Interviewer: The target is a transcriptional regulator from a Chloroflexota bacterium.

Target sequence: MRRPAYNRTDFDHFARVLIGRWEFAVELQARWESFDGEQHAVLTEDWPVNNDIHQNLADYVAGHELTEDQEAQWSKLNKLVAEHTEALRKMGYRVRIPKVGKERAVA

Starting antibody Fv, each chain numbered sequentially: VH: EVQLVESGGGLVQPGGSLRLSCAASGFTLNYYPMHWVRQAPGKGLEWVAYIYAFFNKKDYADSVKGRFTISADTSKNTAYLQMNSLRAEDTAVYYCARKLDEDYAYPAGAFEYWGQGTLVTVSS VL: DIQMTQSPSSLSASVGDRVTITCRASQDIFPFLAWYQQKPGKAPKLLIYSADTLQSGVPSRFSGSGSGTDFTLTISSLQPEDFATYYCQQGLTIRRTFGQGTKVEIK

This is the structural model for those sequences.
């Protein structure tokens, strides 16, 4: 693993990115039948990058107290994921829910 | 302020090599997919390659695959395009480009920021 | 790859004219279409993104519309500084594709 853990700037940036990518994929659902199989492959092939982002965000949450803005973003993302994971999987997106590490109070 | 500055263009013989640089300022380069777009004299725009440095993701247009290599040095906030086995049809102004900030929804990928371009001429 | 076809290839118009440029995609890309203006020796300048959203600092005489595969850039009252080549670009996929361009000349 060459990537270091997310810092605050990383979290703030990639939370917004991942929320946007979920929202875009959900929006595509209405038009999905108008795309052919090659386009389905092109649209879905890079989703593993988003799974990596999601895992890194989850790791950050497990190890940090979130600001108010970070809590709002994390909550919004979790809602999108909970509501739409099955629909995206039917579309061919390889969605993986991050392993939530053991919840930890920092002693 | 976001800025992109290309450099490294010049005259090169067919079969030669050249490395282009795209120096970024005003943002952290490895957080964004960075793109190269070229324009042959008197012609339209052609997408060439991208790198998403944070994830080490890359892709190339079929016309350059196997000959061009995109990379980044995140400590210098700079992307590179190594161009090998150059052909006359590679003659173009090469721009680096970055997506719109408000375009977090992937891939509503308009290019808001462009450098001024660097000319590559492949000629005997 | 998604093919983008612009029409016309060139046009001549007078200052004050309404100018319309069309762009057709080989598949449904709505709303992920951008329009650029390019003057000789300069980089492209973004005018419109998401089919109809005007980029900051772009005059309101520019507008975009369209749905499905068919998109239109309109200049409501052509000004002397609008002589340029205009390109559409699909933004649905990472591998962006551009229309071949439309040159607008003053007559």
């Amino acid at each position: 693993m060459r990537r270091p853990a997310y810092n605050r700037t990383d979290f703030d940036h990639f939370a917004r990115v991942l929320i946007g990518r979920w929202e875009f994929a959900v929006e595509l659902q209405a038009r999905w039948e108008s795309f052919d199989g090659e386009q389905h492959a092109v649209l879905t092939e890079d989703w593993p990058v988003n799974n990596d982002i999601h895992q890194n965000l989850a790791d950050y949450v497990a190890g940090h107290e979130l600001t108010e803005d970070q809590e709002a973003q994390w909550s919004k993302l979790n809602k999108l994921v909970a509501e739409h994971t099955e629909a995206l999987r039917k579309m061919g997106y390889r969605v993986r829910i991050p392993k939530v590490g053991k919840e930890r109070a920092v002693a | 302020e976001v800025q992109l500055v290309e450099s490294g263009g010049g005259l090169v013989q067919p079969g030669g090599s050249l490395r282009l640089s795209c120096a970024a300022s005003g943002f952290t380069l490895n957080y964004y997919p960075m793109h190269w777009v070229r324009q042959a004299p008197g012609k339209g725009l052609e997408w060439v390659a991208y790198i998403y440095a944070f994830f080490n993701k890359k892709d190339y247009a079929d016309s350059v695959k196997g000959r061009f290599t995109i990379s980044a040095d995140t400590s210098k906030n700079t992307a590179y395009l190594q161009m090998n086995s150059l052909r006359a049809e590679d003659t173009a102004v090469y721009y680096c480009a970055r997506k719109l900030d408000e375009d977090y929804a992937y891939p509503a990928g308009a290019f808001e920021y462009w450098g001024q371009g660097t000319l590559v001429t492949v000629s005997s | 790859d998604i093919q983008m076809t612009q029409s016309p290839s060139s046009l001549s118009a007078s200052v004050g004219d309404r100018v319309t440029i069309t762009c057709r995609a080989s598949q449904d890309i709505f709303p992920f279409l951008a329009w650029y203006q390019q003057k000789p020796g300069k980089a492209p300048k973004l005018l419109i993104y998401s089919a109809d959203t005007l980029q900051s600092g772009v005059p309101s005489r520019f507008s975009g519309s369209g749905s499905g595969t068919d998109f239109t850039l309109t200049i409501s009252s052509l000004q002397p500084e609008d002589f340029a080549t205009y390109y559409c670009q699909q933004g649905l996929t990472i591998r962006r594709t551009f229309g071949q361009g439309t040159k607008v000349e003053i007559k």

Designer: Every structure and outcome here is predicted, with no measurement behind it.

Interviewer: Assess whether heavy-chain Y104→Q with light-chain L92→E, both in third CDR loops, damages binding.

Designer: It does; predicted binding suffers badly. Heavy-chain Y104 has no stable contact, while light-chain L92 rests against target L43. A charge probably suits that greasy spot poorly, but the mutant has no reliable pose to check.

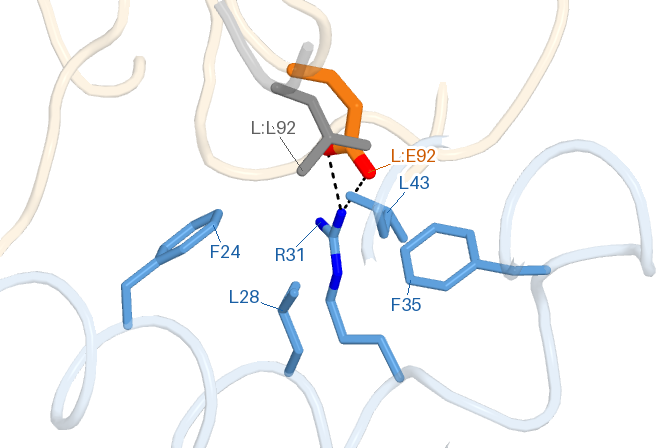
Light-chain L92→E near target F24, F35 and L43, with the old side chain gray, the new one orange and target residues blue. The close-ups each come from a single predicted structure, whose polar contacts are dashed; the text goes by what most predictions agree on, which may be fewer bonds.

Interviewer: Is the mutant with heavy-chain Y106→V and light-chain F30→W worse than the incumbent, our best design so far?

Designer: No, they're predicted to be comparable, so the incumbent stays. In CDR-H3, tyrosine's contact with target R21 gives way to valine's with target F24. In CDR-L1, tryptophan leans on target R31, which phenylalanine only grazes.

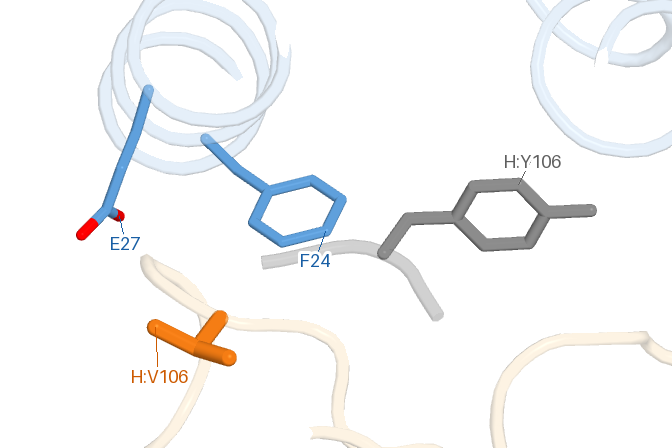
Heavy-chain Y106→V near target F24 and E27, with the old binder overlaid on the new pose.

Interviewer: Would heavy-chain Y32→V with light-chain P31→H, both in first CDR loops, be a gain or a loss?

Designer: A predicted loss. The tyrosine lies against target H13, which a short valine may struggle to reach, and the proline has no lasting contact. The mutant's placement is too uncertain to tell which edit matters.

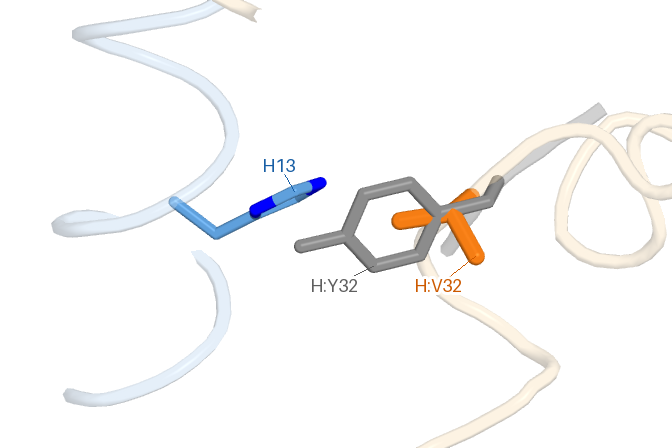
Heavy-chain Y32→V beside target H13.

Interviewer: Does heavy-chain Y32→R with light-chain L92→V leave binding unchanged?

Designer: No, predicted binding drops sharply, and no dependable pose emerges. Arginine removes the ring that meets target H13, and valine shortens the side chain touching target L43. Either could cost close packing.

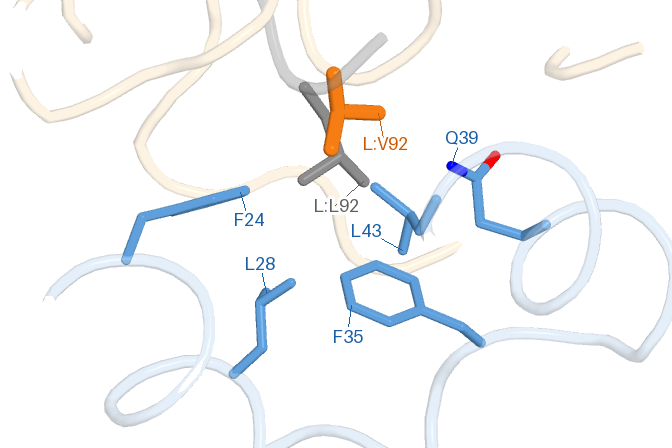
Light-chain L92→V near target F24, F35 and L43.

Interviewer: Hypothetically, would heavy-chain F55→M with light-chain F30→W make binding worse or better?

Designer: Worse, the model says, with the pose unresolved. Heavy-chain F55, in CDR-H2, sits against target F14, V49 and I53, a hydrophobic patch that may prefer a rigid ring to flexible methionine. The tryptophan is tolerated in an earlier pairing, so suspicion leans toward methionine.

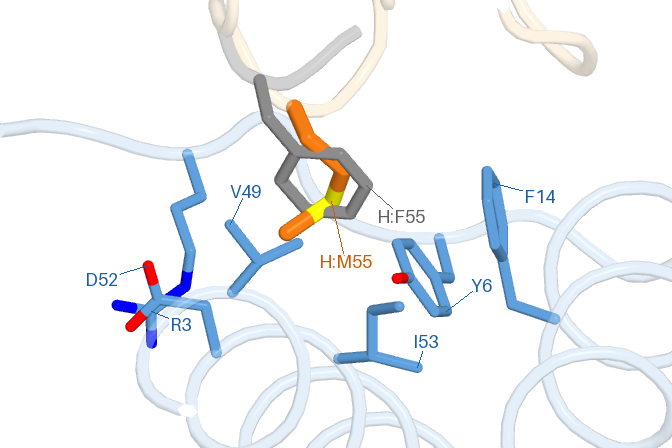
Heavy-chain F55→M among target F14, V49 and I53.

Interviewer: Assess whether heavy-chain Y31→E with light-chain P31→K damages binding.

Designer: It doesn't; predicted binding is stable, and the incumbent stays. That is surprising, since this CDR-H1 tyrosine covers target T9, D10, H13 and F14, with hydrogen bonds to D10 and H13. Glutamate instead puts like charge near D10, and the lysine finds no partner. The pose shifts, with heavy-chain Y104 reaching target H13 and Y106 leaving target R21, which may partly compensate.

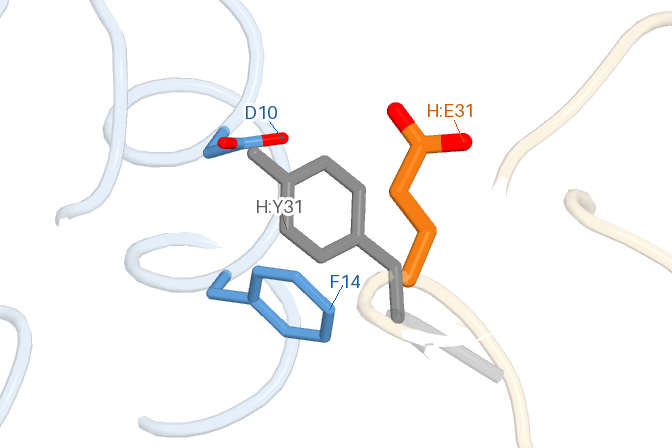
Heavy-chain Y31→E near target D10 and F14, with the old binder overlaid on the new pose.

Interviewer: Is the mutant with heavy-chain F55→Q and A105→P, plus light-chain I94→L, worse than the incumbent?

Designer: Yes, it's predicted to be worse, and its pose is uncertain. Polar glutamine replaces the ring on the hydrophobic patch, and proline may constrain CDR-H3 where alanine meets target F24. Light-chain I94 only brushes target D46.

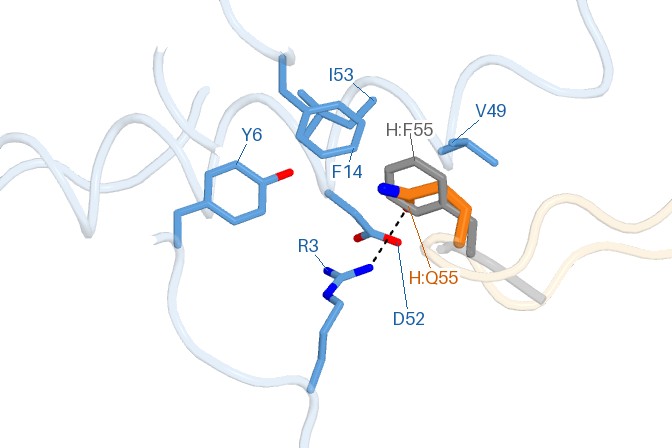
Heavy-chain F55→Q near target F14, V49 and I53.

Interviewer: Would heavy-chain F54→W with A105→E be a gain or a loss?

Designer: A large predicted gain, and both edits enter the incumbent. In CDR-H2, tryptophan keeps phenylalanine's contacts with target Y6 and F14 and extends to D10. Glutamate gives up alanine's contact with target F24 and sits near like-charged target E23. Meanwhile heavy-chain Y106 moves from target R21 to F24, and heavy-chain P107 picks up R21. The broader ring is a plausible cause, but so is that rearrangement.

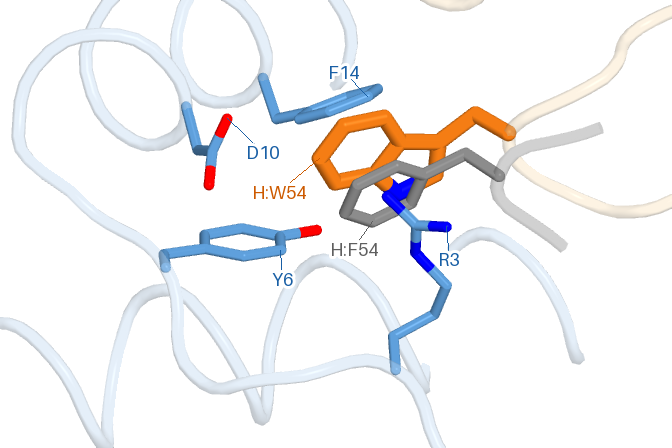
Heavy-chain F54→W near target Y6, D10 and F14.

Interviewer: Does heavy-chain W54→N with Y104→G and E105→G leave binding unchanged?

Designer: No, predicted binding goes down. Asparagine retains only target F14. In this incumbent, heavy-chain Y104 hydrogen-bonds to target H13 and covers H13, R16 and V17, whereas both glycines merely skim the surface. Light-chain D28 also loses its packing against target R31. Removing two large rings probably leaves too little contact.

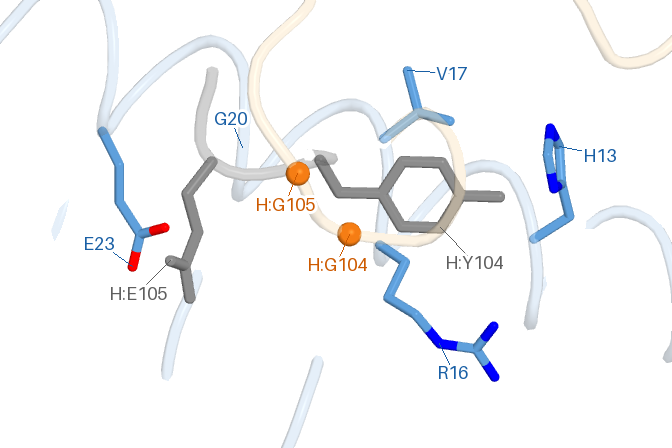
Heavy-chain Y104→G and E105→G near target H13, R16, V17 and E23.

Interviewer: Hypothetically, would heavy-chain Y52→I, F55→R and Y106→F together be worse or better?

Designer: Worse in the prediction, with a shifted pose. Isoleucine reaches target V49, where tyrosine only grazes F14, V17 and R21. Arginine leaves the hydrophobic patch for target M1 and a salt bridge with D52. Phenylalanine trades packing on target F24 and E27 for a backbone hydrogen bond to R21. Heavy-chain Y31 loses its hydrogen bonds too, so the new contacts apparently don't repay the old.

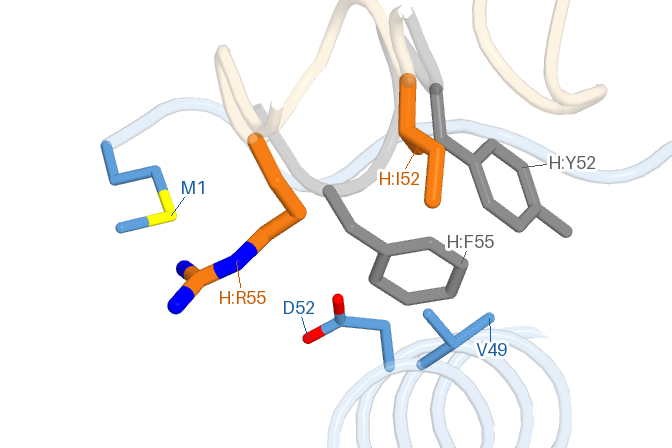
Heavy-chain F55→R and Y52→I near target M1, V49 and D52, with the old binder overlaid on the new pose.

Interviewer: Assess whether heavy-chain Y106→G with light-chain F32→Y damages binding.

Designer: It doesn't; predicted binding improves, and both edits are kept. The CDR-L1 ring stays on target F24, while its new hydroxyl offers a hydrogen bond to target E27. Glycine gives up packing on those same residues and just brushes target G20 and R21. It may make room for the light chain, though neither edit is tested alone.

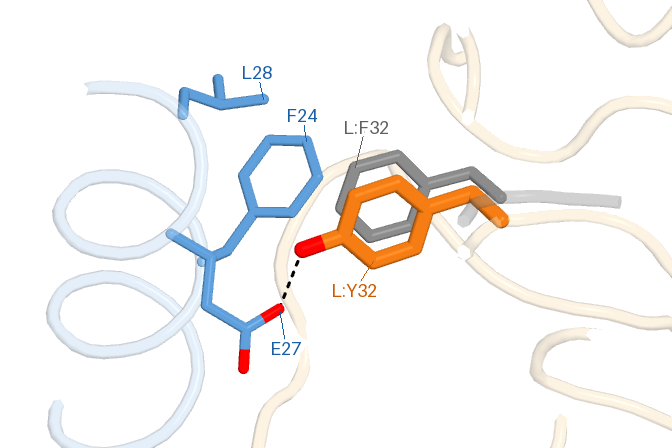
Light-chain F32→Y beside target F24, E27 and L28.

Interviewer: Is the mutant with heavy-chain W54→R and F55→S worse than the incumbent?

Designer: Yes, far worse by prediction, with no trustworthy pose. In the incumbent, these neighboring rings both press on target F14 and together span D10, V49 and I53. A charged side chain and a small polar one are unlikely to replace that cover.

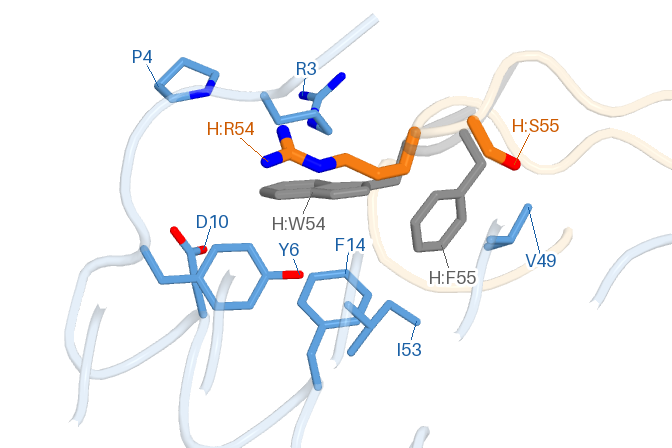
Heavy-chain W54→R and F55→S near target D10, F14, V49 and I53, with the mutant overlaid on the earlier pose.

Interviewer: Would heavy-chain Y52→Q with P107→V be a gain or a loss?

Designer: A predicted loss. Glutamine loses even tyrosine's faint contacts, while valine meets target F24 as proline does. Elsewhere, heavy-chain Y31 stops packing against target D10, and heavy-chain A108 leaves target F24. The original residues may help position their neighbors.

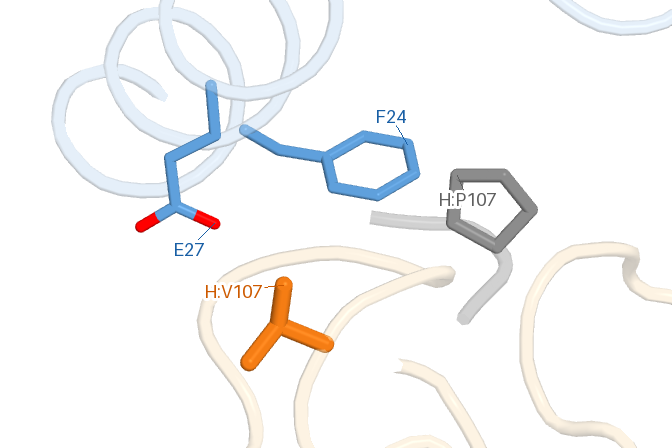
Heavy-chain P107→V near target F24 and E27, with the old binder overlaid on the new pose.

Interviewer: Does heavy-chain W54→E with F55→W and light-chain F30→S leave binding unchanged?

Designer: No, predicted binding falls steeply. Glutamate could be repelled by target D10, and tryptophan may crowd the patch that phenylalanine fits. Light-chain F30 makes a backbone hydrogen bond to target R31, but without a credible pose I can't say whether serine keeps it.

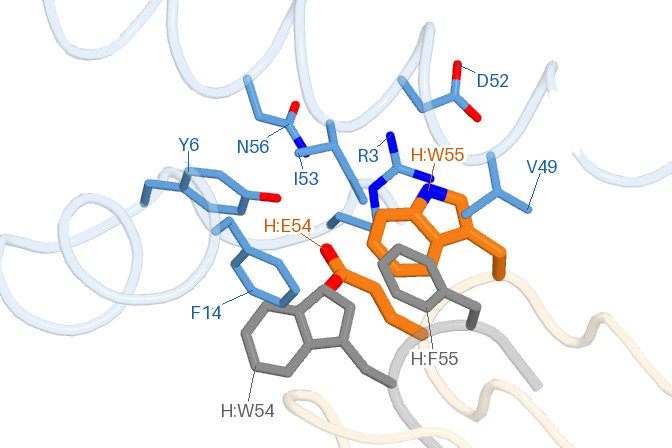
Heavy-chain F55→W and W54→E near target Y6, F14, V49 and I53.

Interviewer: Hypothetically, would heavy-chain F55→Y with light-chain Y32→V be worse or better?

Designer: Much worse, as modelled. The new tyrosine keeps target F14, V49 and I53, adds D52 and hydrogen-bonds to target Y6, so its contacts don't explain the drop. Valine still touches target F24 but loses the bond to E27, and heavy-chain A108 leaves F24. That side looks the likelier source of trouble.

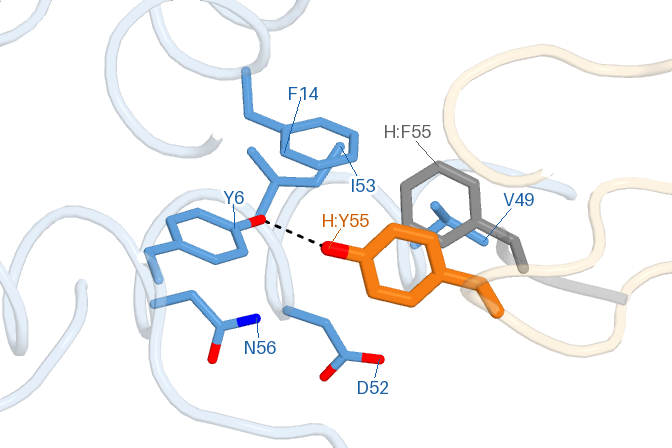
Heavy-chain F55→Y near target Y6, F14, V49, D52 and I53.

Interviewer: Assess whether heavy-chain W54→Y and D103→L with light-chain L92→V damage binding.

Designer: They do; predicted binding suffers heavily, and the pose is undetermined. Tyrosine offers target D10 and F14 a smaller ring, while heavy-chain D103 has only a faint contact with target R16 to lose. Light-chain L92 now nestles against target F24 and F35, and valine may again be too short.

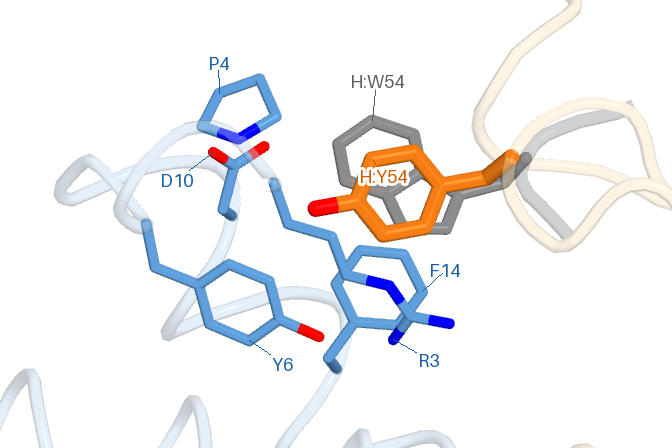
Heavy-chain W54→Y near target Y6, D10 and F14.

Interviewer: Is the mutant with heavy-chain Y32→W and Y52→F, plus light-chain D28→E, worse than the incumbent?

Designer: Yes, predicted to be far worse, conservative as the edits look. Tryptophan enlarges the ring against target H13, phenylalanine drops a hydroxyl from a loosely contacting residue, and glutamate lengthens the side chain that salt-bridges target R31. Geometry may matter, but no reliable pose shows how.

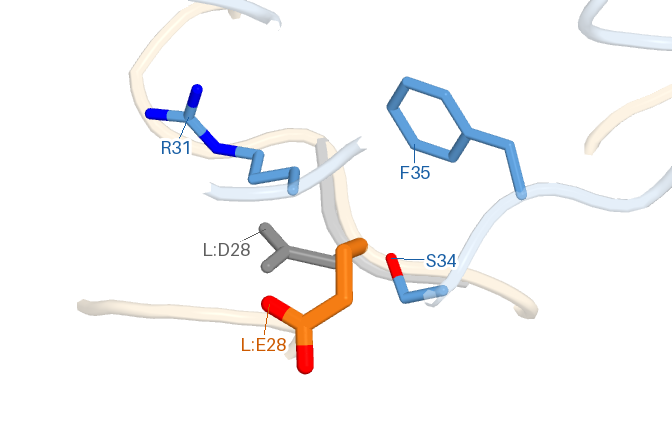
Light-chain D28→E near target R31, S34 and F35, with the mutant overlaid on the earlier pose.

Interviewer: Would heavy-chain Y52→W and E105→S with light-chain F30→L be a gain or a loss?

Designer: A predicted gain, and all three are kept. Tryptophan settles on target V17, which tyrosine only grazes. Serine meets target F24, where glutamate has no stable partner. Leucine trades a backbone hydrogen bond to target R31 for packing across E27, L28, R31 and F35. Heavy-chain Y104 gains target R16, while heavy-chain P107 and A108 leave target F24. A closer overall fit seems likely, with the credit undivided.

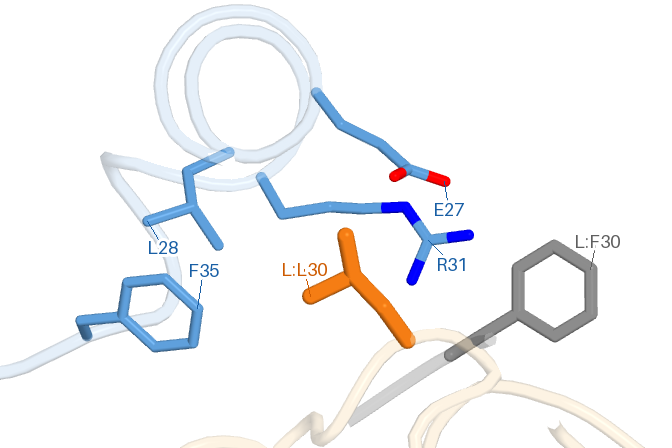
Light-chain F30→L among target E27, L28, R31 and F35.

Interviewer: Which design comes out best overall?

Designer: That one, with a confidently modelled interface and predicted binding far better than the start. It carries heavy-chain Y52→W, F54→W, A105→S and Y106→G, and light-chain F30→L and F32→Y.

Its sequence is: VH: EVQLVESGGGLVQPGGSLRLSCAASGFTLNYYPMHWVRQAPGKGLEWVAYIWAWFNKKDYADSVKGRFTISADTSKNTAYLQMNSLRAEDTAVYYCARKLDEDYSGPAGAFEYWGQGTLVTVSS VL: DIQMTQSPSSLSASVGDRVTITCRASQDILPYLAWYQQKPGKAPKLLIYSADTLQSGVPSRFSGSGSGTDFTLTISSLQPEDFATYYCQQGLTIRRTFGQGTKVEIK

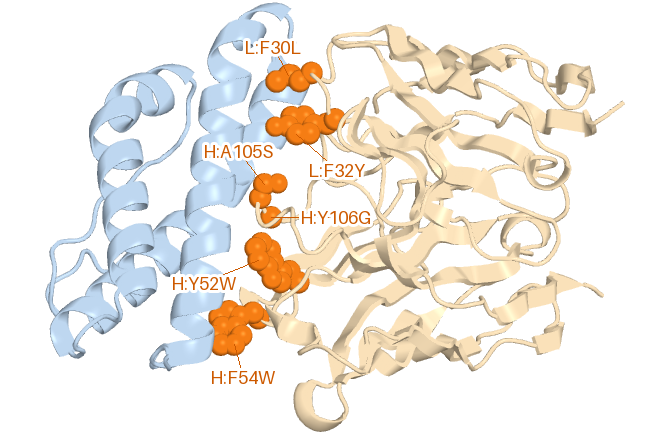
The whole final complex, with the target pale blue, the binder pale orange and side chains that differ from the start as orange spheres.

Interviewer: What does this target want from a binder?

Designer: The predictions favor close packing on two largely helical regions, though edits always come in groups, so single-position preferences are inferences. Around target F14, they favor aromatic heavy-chain residues: W54 toward target Y6 and D10, F55 on V49 and I53, W52 and Y104 on V17, and Y32 on H13. Heavy-chain Y31 makes broad contact here too, yet appears replaceable.

Around target F24 and F35, they favor leucines at light-chain 30 and 92, tyrosine at light-chain 32 to bond with target E27, and small residues at heavy-chain 105 and 106. Polar links complete the interface: heavy-chain K57 with target D46, light-chain D28 with target R31, and light-chain Q27 with target Q39.

They argue against putting small or charged residues in place of the CDR-H2 rings, or shortening light-chain Y32. Every mutant that replaces heavy-chain Y32, heavy-chain F55 or light-chain L92 is predicted to bind less well, even when it gains a salt bridge or hydrogen bond.